Client: An arginine on a target helix sits amid aspartate, leucine and phenylalanine side chains from my 71-residue minibinder. The target is a bacterial ACT domain-containing protein.

Target sequence: MAVQIKPVTLWRVEVPNEPGVLARTLEPLASARADLQVVMGYRFSGDRSRGAIEVAPVSGARATKAAGAAGLSQSGIPALRIEGDNRVGLGHAIASALAEAGINIDFVVAQVSGGRYSAIFGFDNEEALRRAAPILRRVARVAAPIAGRKSAARKSRKATRKRARR

Starting binder: SRFRTIRIKGNDIVVDKSLLKYSEKDGLLIKVVTDEKTGKRYEAFFLSEDPDDPKNPDPVDFLAAKELPPQ

In silico complex, binder last:
Amino acid sequence: MAVQIKPVTLWRVEVPNEPGVLARTLEPLASARADLQVVMGYRFSGDRSRGAIEVAPVSGARATKAAGAAGLSQSGIPALRIEGDNRVGLGHAIASALAEAGINIDFVVAQVSGGRYSAIFGFDNEEALRRAAPILRRVARVAAPIAGRKSAARKSRKATRKRARR
Amino acid sequence: SRFRTIRIKGNDIVVDKSLLKYSEKDGLLIKVVTDEKTGKRYEAFFLSEDPDDPKNPDPVDFLAAKELPPQ
Repeated sequence: MAVQIKPVTLWRVEVPNEPGVLARTLEPLASARADLQVVMGYRFSGDRSRGAIEVAPVSGARATKAAGAAGLSQSGIPALRIEGDNRVGLGHAIASALAEAGINIDFVVAQVSGGRYSAIFGFDNEEALRRAAPILRRVARVAAPIAGRKSAARKSRKATRKRARR
Repeated sequence: SRFRTIRIKGNDIVVDKSLLKYSEKDGLLIKVVTDEKTGKRYEAFFLSEDPDDPKNPDPVDFLAAKELPPQ
């Protein structure tokens, strides 16, 4: 499958760190039928009573109005979303390539589901983002050329590890 | 479509995608644009969506803009 890299705008609100705050923040978006693809919630390390919620995408008038009603506003952190076929070591390969280019990662959230790698990388500024985009495309596009495709033969063997044999 | 509208600092700018030029240095498609409301000039950077040809200007995603000095 082809790799996809797109800029993404996260929307963010600072919230009290308490039960129910995420549900309350998301309610206007759910009522507007916003199809959120990312939801992050985290506490500030220096203030345990406070945190932030970030969501994406917020697209169209209905979702934008709902986000505003929830107190969300566009994050100032430039970010790229990358999706593609996962391979062992992909996250490390991406991080290594960005480090070699001197590009700091402001934040990352990544997940694999159904063999697909999906991540959002935040950068220090727009210059870092534009330098990162071709690097991400190059690294993610280099699938495991030897394996090319997942054989129907399952890999029941690879998890055994050290039993002795081994 | 041949034209793409992008937004820089709150203002819309229409870009003719056929005029995008690939930069080997940056690995991106680039066009210098002018915001007609402010007179400011920018390098606008785009990523080709073509997985096999980074020089293909259609379709593209606008990534970022860098303000240029006044002429």

Consultant: That is the target's Arg130. All structures and binding changes here are predictions, not measurements. Each trial mutates the binder and is compared with the parent sequence, the best design so far.

Client: The first trial is P54E. This loop proline only grazes target Arg137.

Consultant: It ranks better and is carried forward. Glu54 rests against target Arg137 and forms a salt bridge with Arg141, which binder Asp52 gives up. An acid here probably suits that pair of arginines.

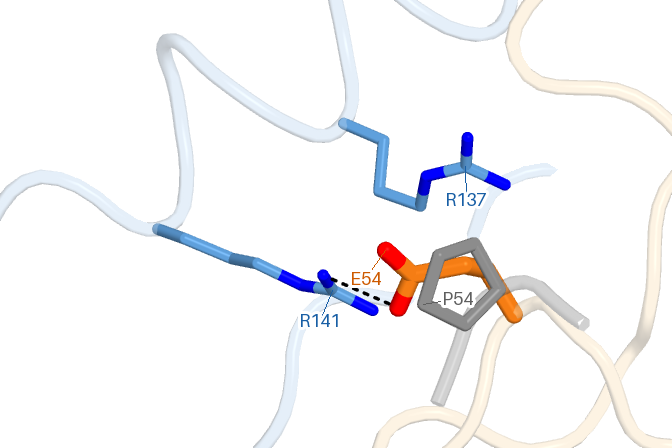
P54E, with the old side chain gray, the new one orange, and target Arg137 and Arg141 blue. Only one of the repeated predictions is pictured each time, with dashes for its possible hydrogen bonds; the text follows the consensus of the predictions, so the two can differ.

Client: What about Y22Q? Tyr22, on strand 3, has no steady target contact.

Consultant: That ranks far worse, so Tyr22 stays. No reliable binding pose emerges. The tyrosine may support the binder's own fold, though interface contacts cannot show that.

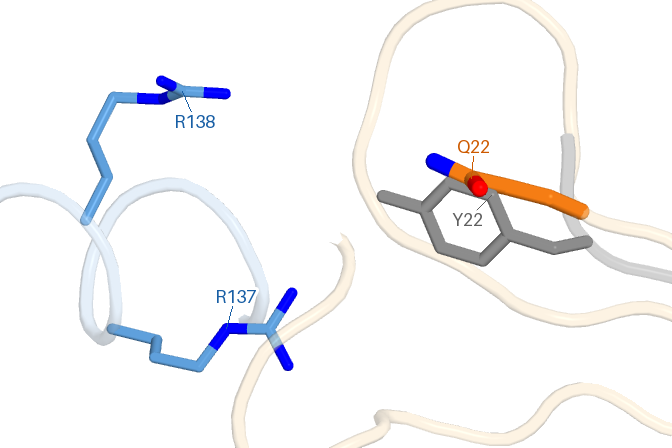
Y22Q, with target Arg137 and Arg138.

Client: L19E changes a loop leucine that also lacks a steady target partner.

Consultant: It is predicted to be helpful and joins the parent sequence. Glu19 has no lasting contact either, so the gain is unexplained, although extra negative charge might suit this arginine-rich site.

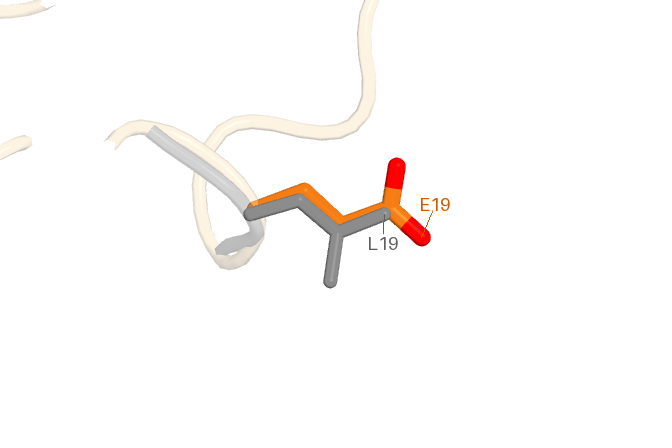
L19E, with no target residue close enough to draw.

Client: And L63E? Leu63, on strand 6, lies against target Pro7 and Leu129.

Consultant: It ranks far worse and is dropped. The variant cannot be placed confidently on the target. Burying a charge against those nonpolar side chains is probably costly.

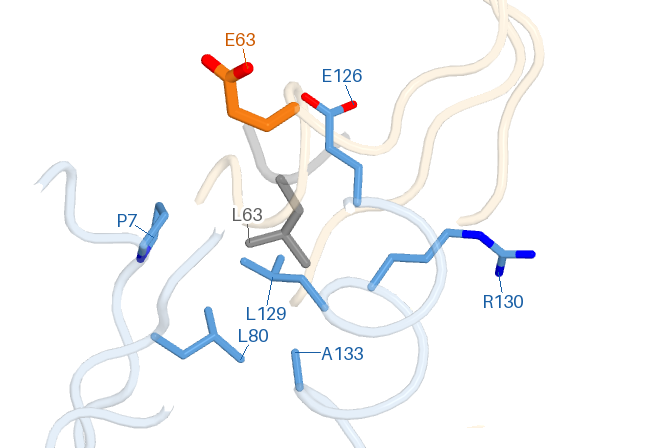
L63E laid onto the earlier pose, with target Pro7, Leu80, Leu129 and Ala133.

Client: Next come F45L, D50A and L63R together. Phe45 on strand 5 meets target Arg130, loop residue Asp50 brushes target Arg141, and Leu63 covers target Pro7 and Leu129.

Consultant: The set is predicted to be very harmful and is discarded. Again the pose is uncertain. Another charge at position 63 is a plausible cause, but the three mutations cannot be separated.

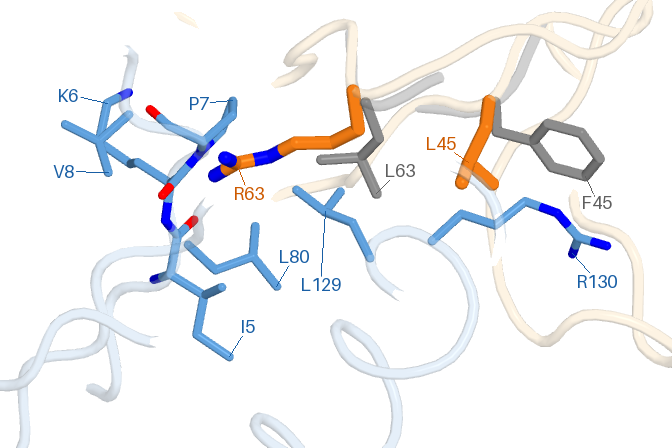
L63R and F45L laid onto the earlier pose, with target Pro7, Leu129 and Arg130.

Client: How does D26H fare? Asp26 forms a salt bridge from its loop to target Arg130.

Consultant: It ranks far worse, and Asp26 remains. Histidine hydrogen-bonds to that arginine, but being mostly neutral, it probably cannot replace the attraction between opposite charges.

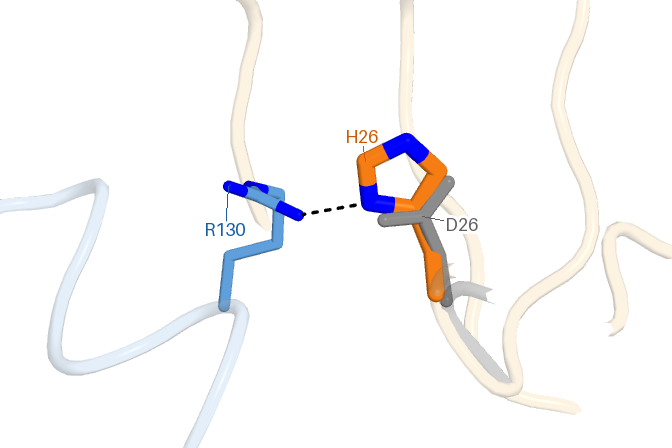
D26H beside target Arg130.

Client: And D26E, at that same salt bridge?

Consultant: This is predicted to be harmless, ranking about level, so the parent sequence stands. Glu26 keeps the bridge to target Arg130, suggesting that charge matters more here than length.

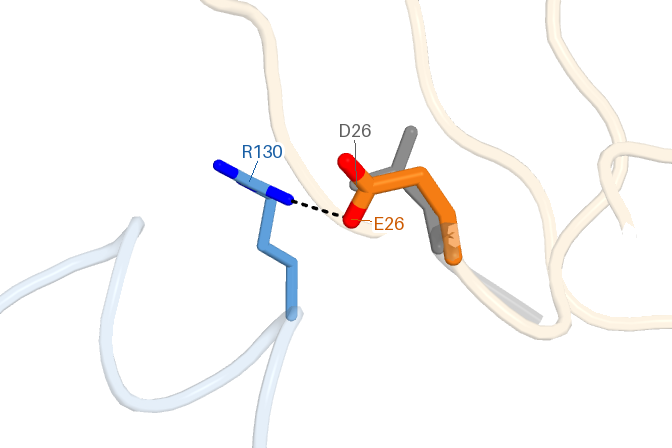
D26E beside target Arg130.

Client: P51Q replaces a loop proline that touches target Ala2 and hydrogen-bonds through its backbone to target Arg141.

Consultant: The variant ranks far worse and is set aside. Gln51 has no steady contact, and the pose shifts. Despite some new packing elsewhere, binder Asp26 and Glu54 lose their bridges to target Arg130 and Arg141. Proline's rigidity may hold the loop in a useful shape.

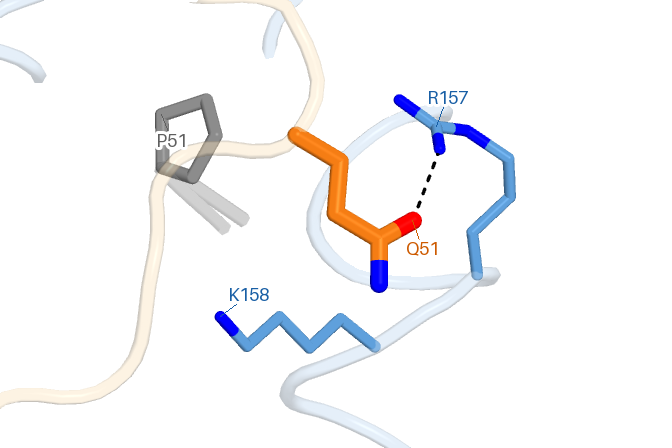
P51Q, with the old binder laid onto the new pose, near target Arg157 and Lys158.

Client: What of F45D, where the ring lies against target Arg130?

Consultant: It is predicted to be very harmful, so Phe45 stays. Binder Asp45 and Glu43 both gain salt bridges to that arginine, but binder Asp61, Leu63 and Ala64 lose packing on target Pro7, Leu129 and Glu126, respectively. The ring probably helps seat strand 6 in a way that added charge pairs cannot.

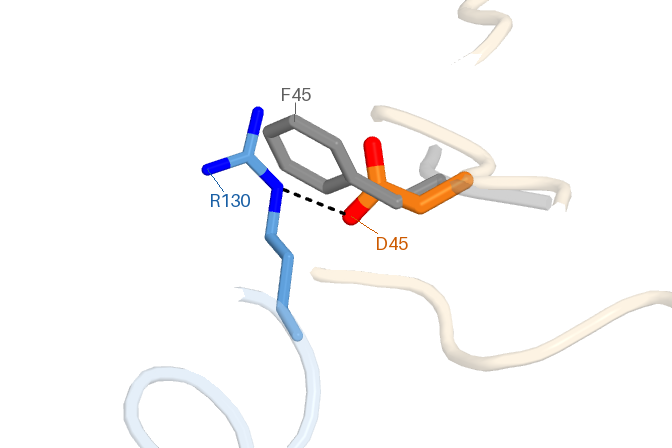
F45D beside target Arg130.

Client: Now I30T, L47M and P59S. Leu47, on strand 5, touches target Ile5 and Ala133. Ile30 on strand 4 and Pro59 in a loop have no steady target contacts.

Consultant: Together they rank better, and all three enter the parent sequence. Met47 keeps both contacts and also reaches target Arg137, while Thr30 and Ser59 gain none. Methionine's longer, flexible chain may fit better, but no mutation can be credited alone.

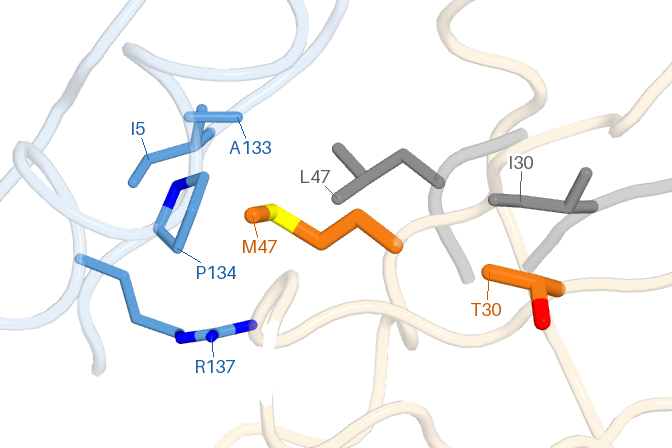
L47M and I30T, with target Ile5, Ala133, Pro134 and Arg137.

Client: What about K31L, E54P and S59N? Glu54 now bridges target Arg137 and Arg141, while Lys31 on strand 4 and Ser59 have no regular target partner.

Consultant: That combination ranks worse and is not kept. Pro54 only skims target Arg137, and binder Asp52 regains its bridge to Arg141. Losing the glutamate is the likely cause, given the first trial, though the other mutations may contribute.

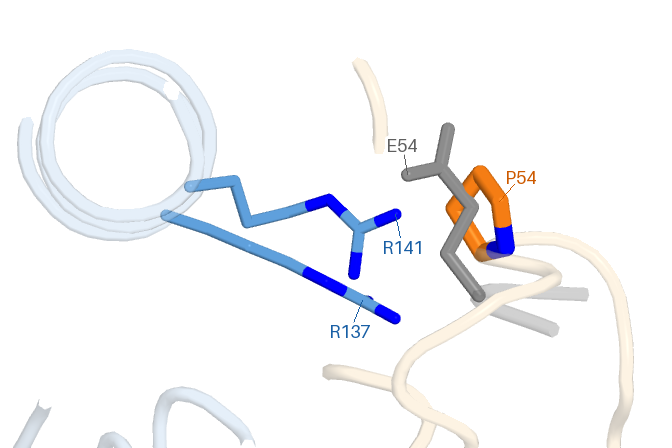
E54P, with target Arg137 and Arg141.

Client: E49P changes a loop glutamate that pairs with target Lys6.

Consultant: It ranks far worse, leaving Glu49 in place. Pro49 makes only a glancing contact with target Val3. The salt bridge is gone, and proline may also strain this stretch of backbone.

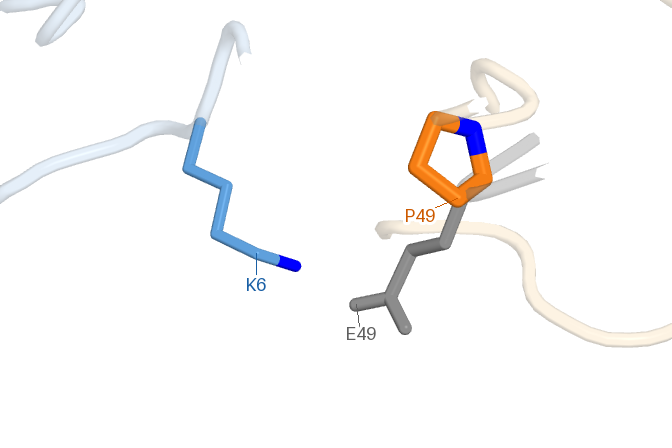
E49P beside target Lys6.

Client: Then E49K, P51D and D52E, all in that loop. The old residues meet target Lys6, Ala2 and Arg154, respectively.

Consultant: The trio is predicted to be harmful and is dropped. Lys49 puts a positive charge near target Lys6, which also loses its bridge to binder Asp61. Asp51 touches target Ala2 and makes a backbone hydrogen bond to Arg141, while Glu52 has no steady partner. Repulsion may contribute, but this trial does not isolate it.

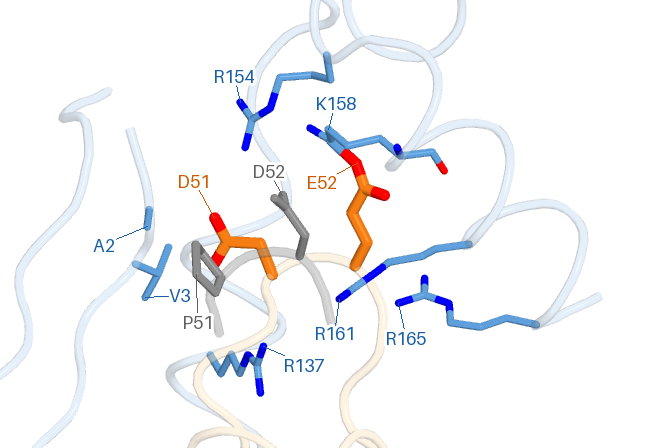
P51D and D52E, with target Ala2, Val3, Arg137 and Arg154.

Client: And P51D alone, replacing the proline against target Ala2?

Consultant: It ranks worse, so Pro51 stays. Asp51 keeps that contact and adds hydrogen bonds to target Val3 and Arg141, plus a salt bridge to the latter. However, target Arg137 loses its hydrogen bond to binder Gly27 and its packing with Glu54. As with glutamine, the loss of proline's shape may be what counts.

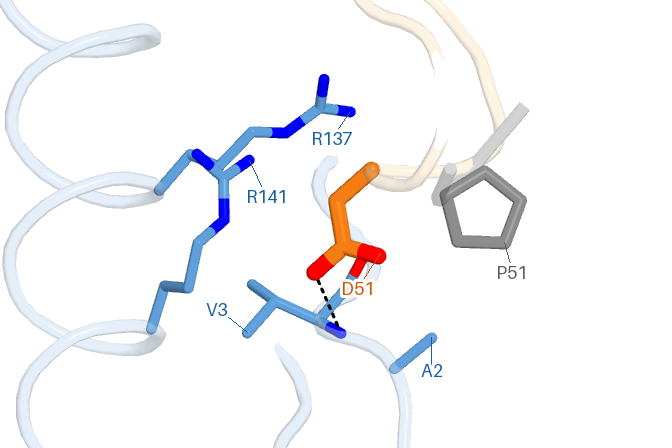
P51D, with target Ala2, Val3, Arg137 and Arg141.

Client: How about E54W, at the glutamate bridging target Arg137 and Arg141?

Consultant: The mutation is predicted to be harmful and is not adopted. Tryptophan lies against target Arg137, Arg138 and Arg141, but forms no salt bridges, and binder Leu63 loses contact with target Leu129. Charge seems more useful here than bulk.

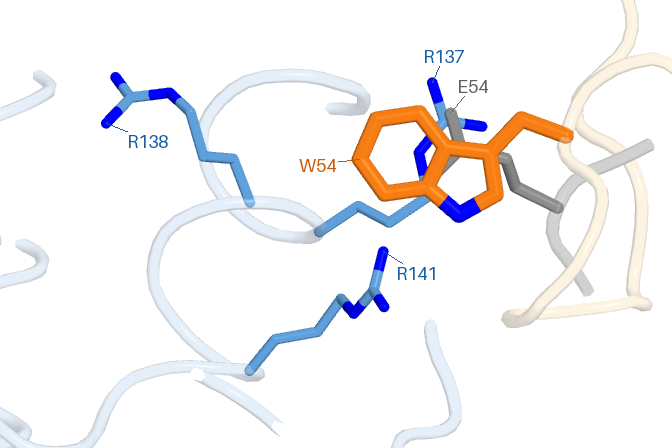
E54W, with target Arg137, Arg138 and Arg141.

Client: Next are L28I, E49R and D61G. Leu28, on strand 4, rests on target Arg130 and Pro134. Glu49 and strand 6's Asp61 both bridge target Lys6, and Asp61 also touches target Pro7.

Consultant: They rank far worse, and the parent sequence is unchanged. Ile28 keeps both partners, but Arg49 and Gly61 have none. Removing both acids from around the target lysine could be costly, though the blame cannot be assigned from this trial.

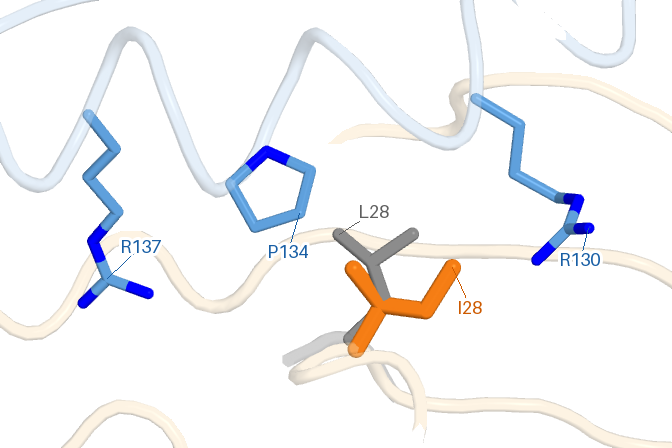
L28I within the triple mutation, with target Arg130, Pro134 and Arg137.

Client: What does L28I do by itself, at that contact with target Arg130 and Pro134?

Consultant: It too ranks far worse and is rejected. Ile28 touches the same residues, so the contacts do not explain the drop. Branching nearer the backbone may fit poorly. This mutation could account for the previous result without the other two.

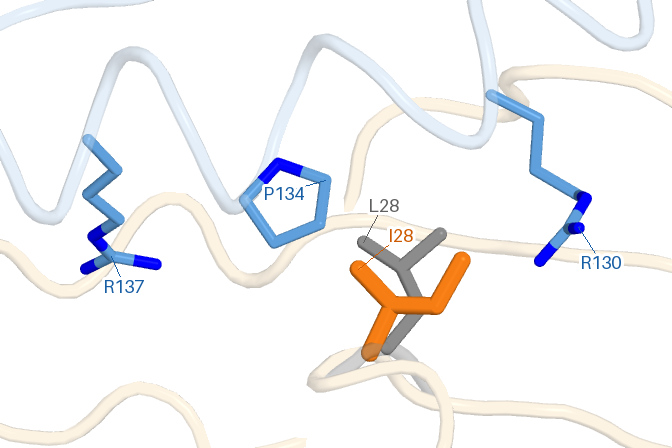
L28I alone, with target Arg130, Pro134 and Arg137.

Client: S48A alters a strand 5 serine with no steady target contact in the parent sequence.

Consultant: That is predicted to be harmful, so Ser48 remains. Ala48 gains a backbone hydrogen bond to target Arg137, while binder Gly27 loses its own and Glu54 stops packing against that arginine. The rearrangement may be a poor trade.

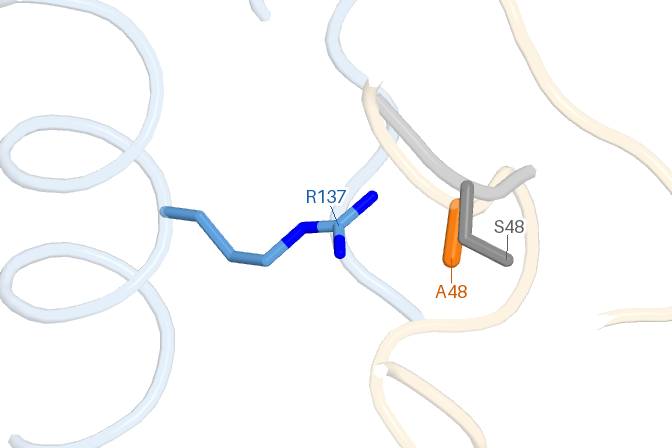
S48A beside target Arg137.

Client: And D26T, at the aspartate paired with target Arg130?

Consultant: It ranks worse and is not kept. Threonine only brushes target Arg130 and Pro134. Taken with histidine and glutamate, this suggests that the position needs a negative charge.

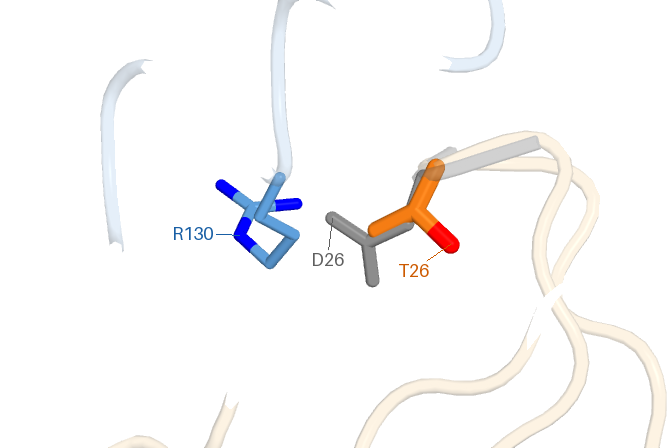
D26T beside target Arg130.

Client: Which design comes out best overall?

Consultant: The one carrying L19E, I30T, L47M, P54E and P59S. It ranks far better than the start, and its interface is predicted with confidence.

Final binder: SRFRTIRIKGNDIVVDKSELKYSEKDGLLTKVVTDEKTGKRYEAFFMSEDPDDEKNPDSVDFLAAKELPPQ

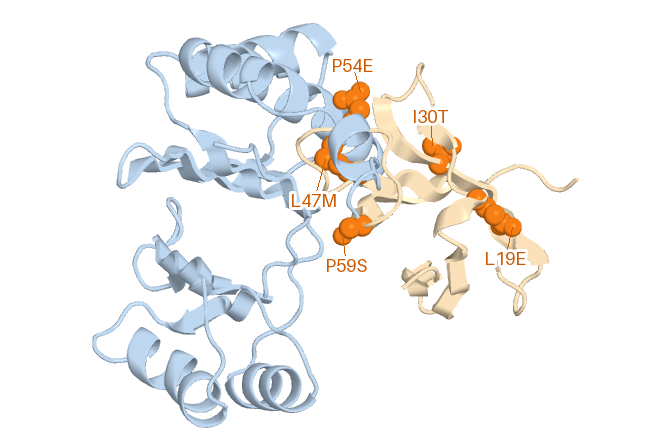
The final complex, with the target pale blue, the binder pale orange and side chains that differ from the start as orange spheres.

Client: So what does this target want from a binder?

Consultant: The predictions favor well-placed acids facing its basic residues: aspartate or glutamate at binder position 26 for target Arg130, glutamate at 54 for target Arg137 and Arg141, and probably acids at 49 and 61 for target Lys6.

They also favor a closely fitted nonpolar center. Binder Leu28 and Phe45 lie against target Arg130, binder Met47 against target Ile5, Ala133 and Arg137, and binder Leu63 against target Pro7 and Leu129. The binder's Pro51, Ser48 and Tyr22 appear worth keeping, perhaps for shape.

They disfavor charges at binder positions 45 and 63, isoleucine at 28, proline at 49, and giving up the acids at 26 and 54. An extra salt bridge is not expected to help if it costs the packing or loop shape around it.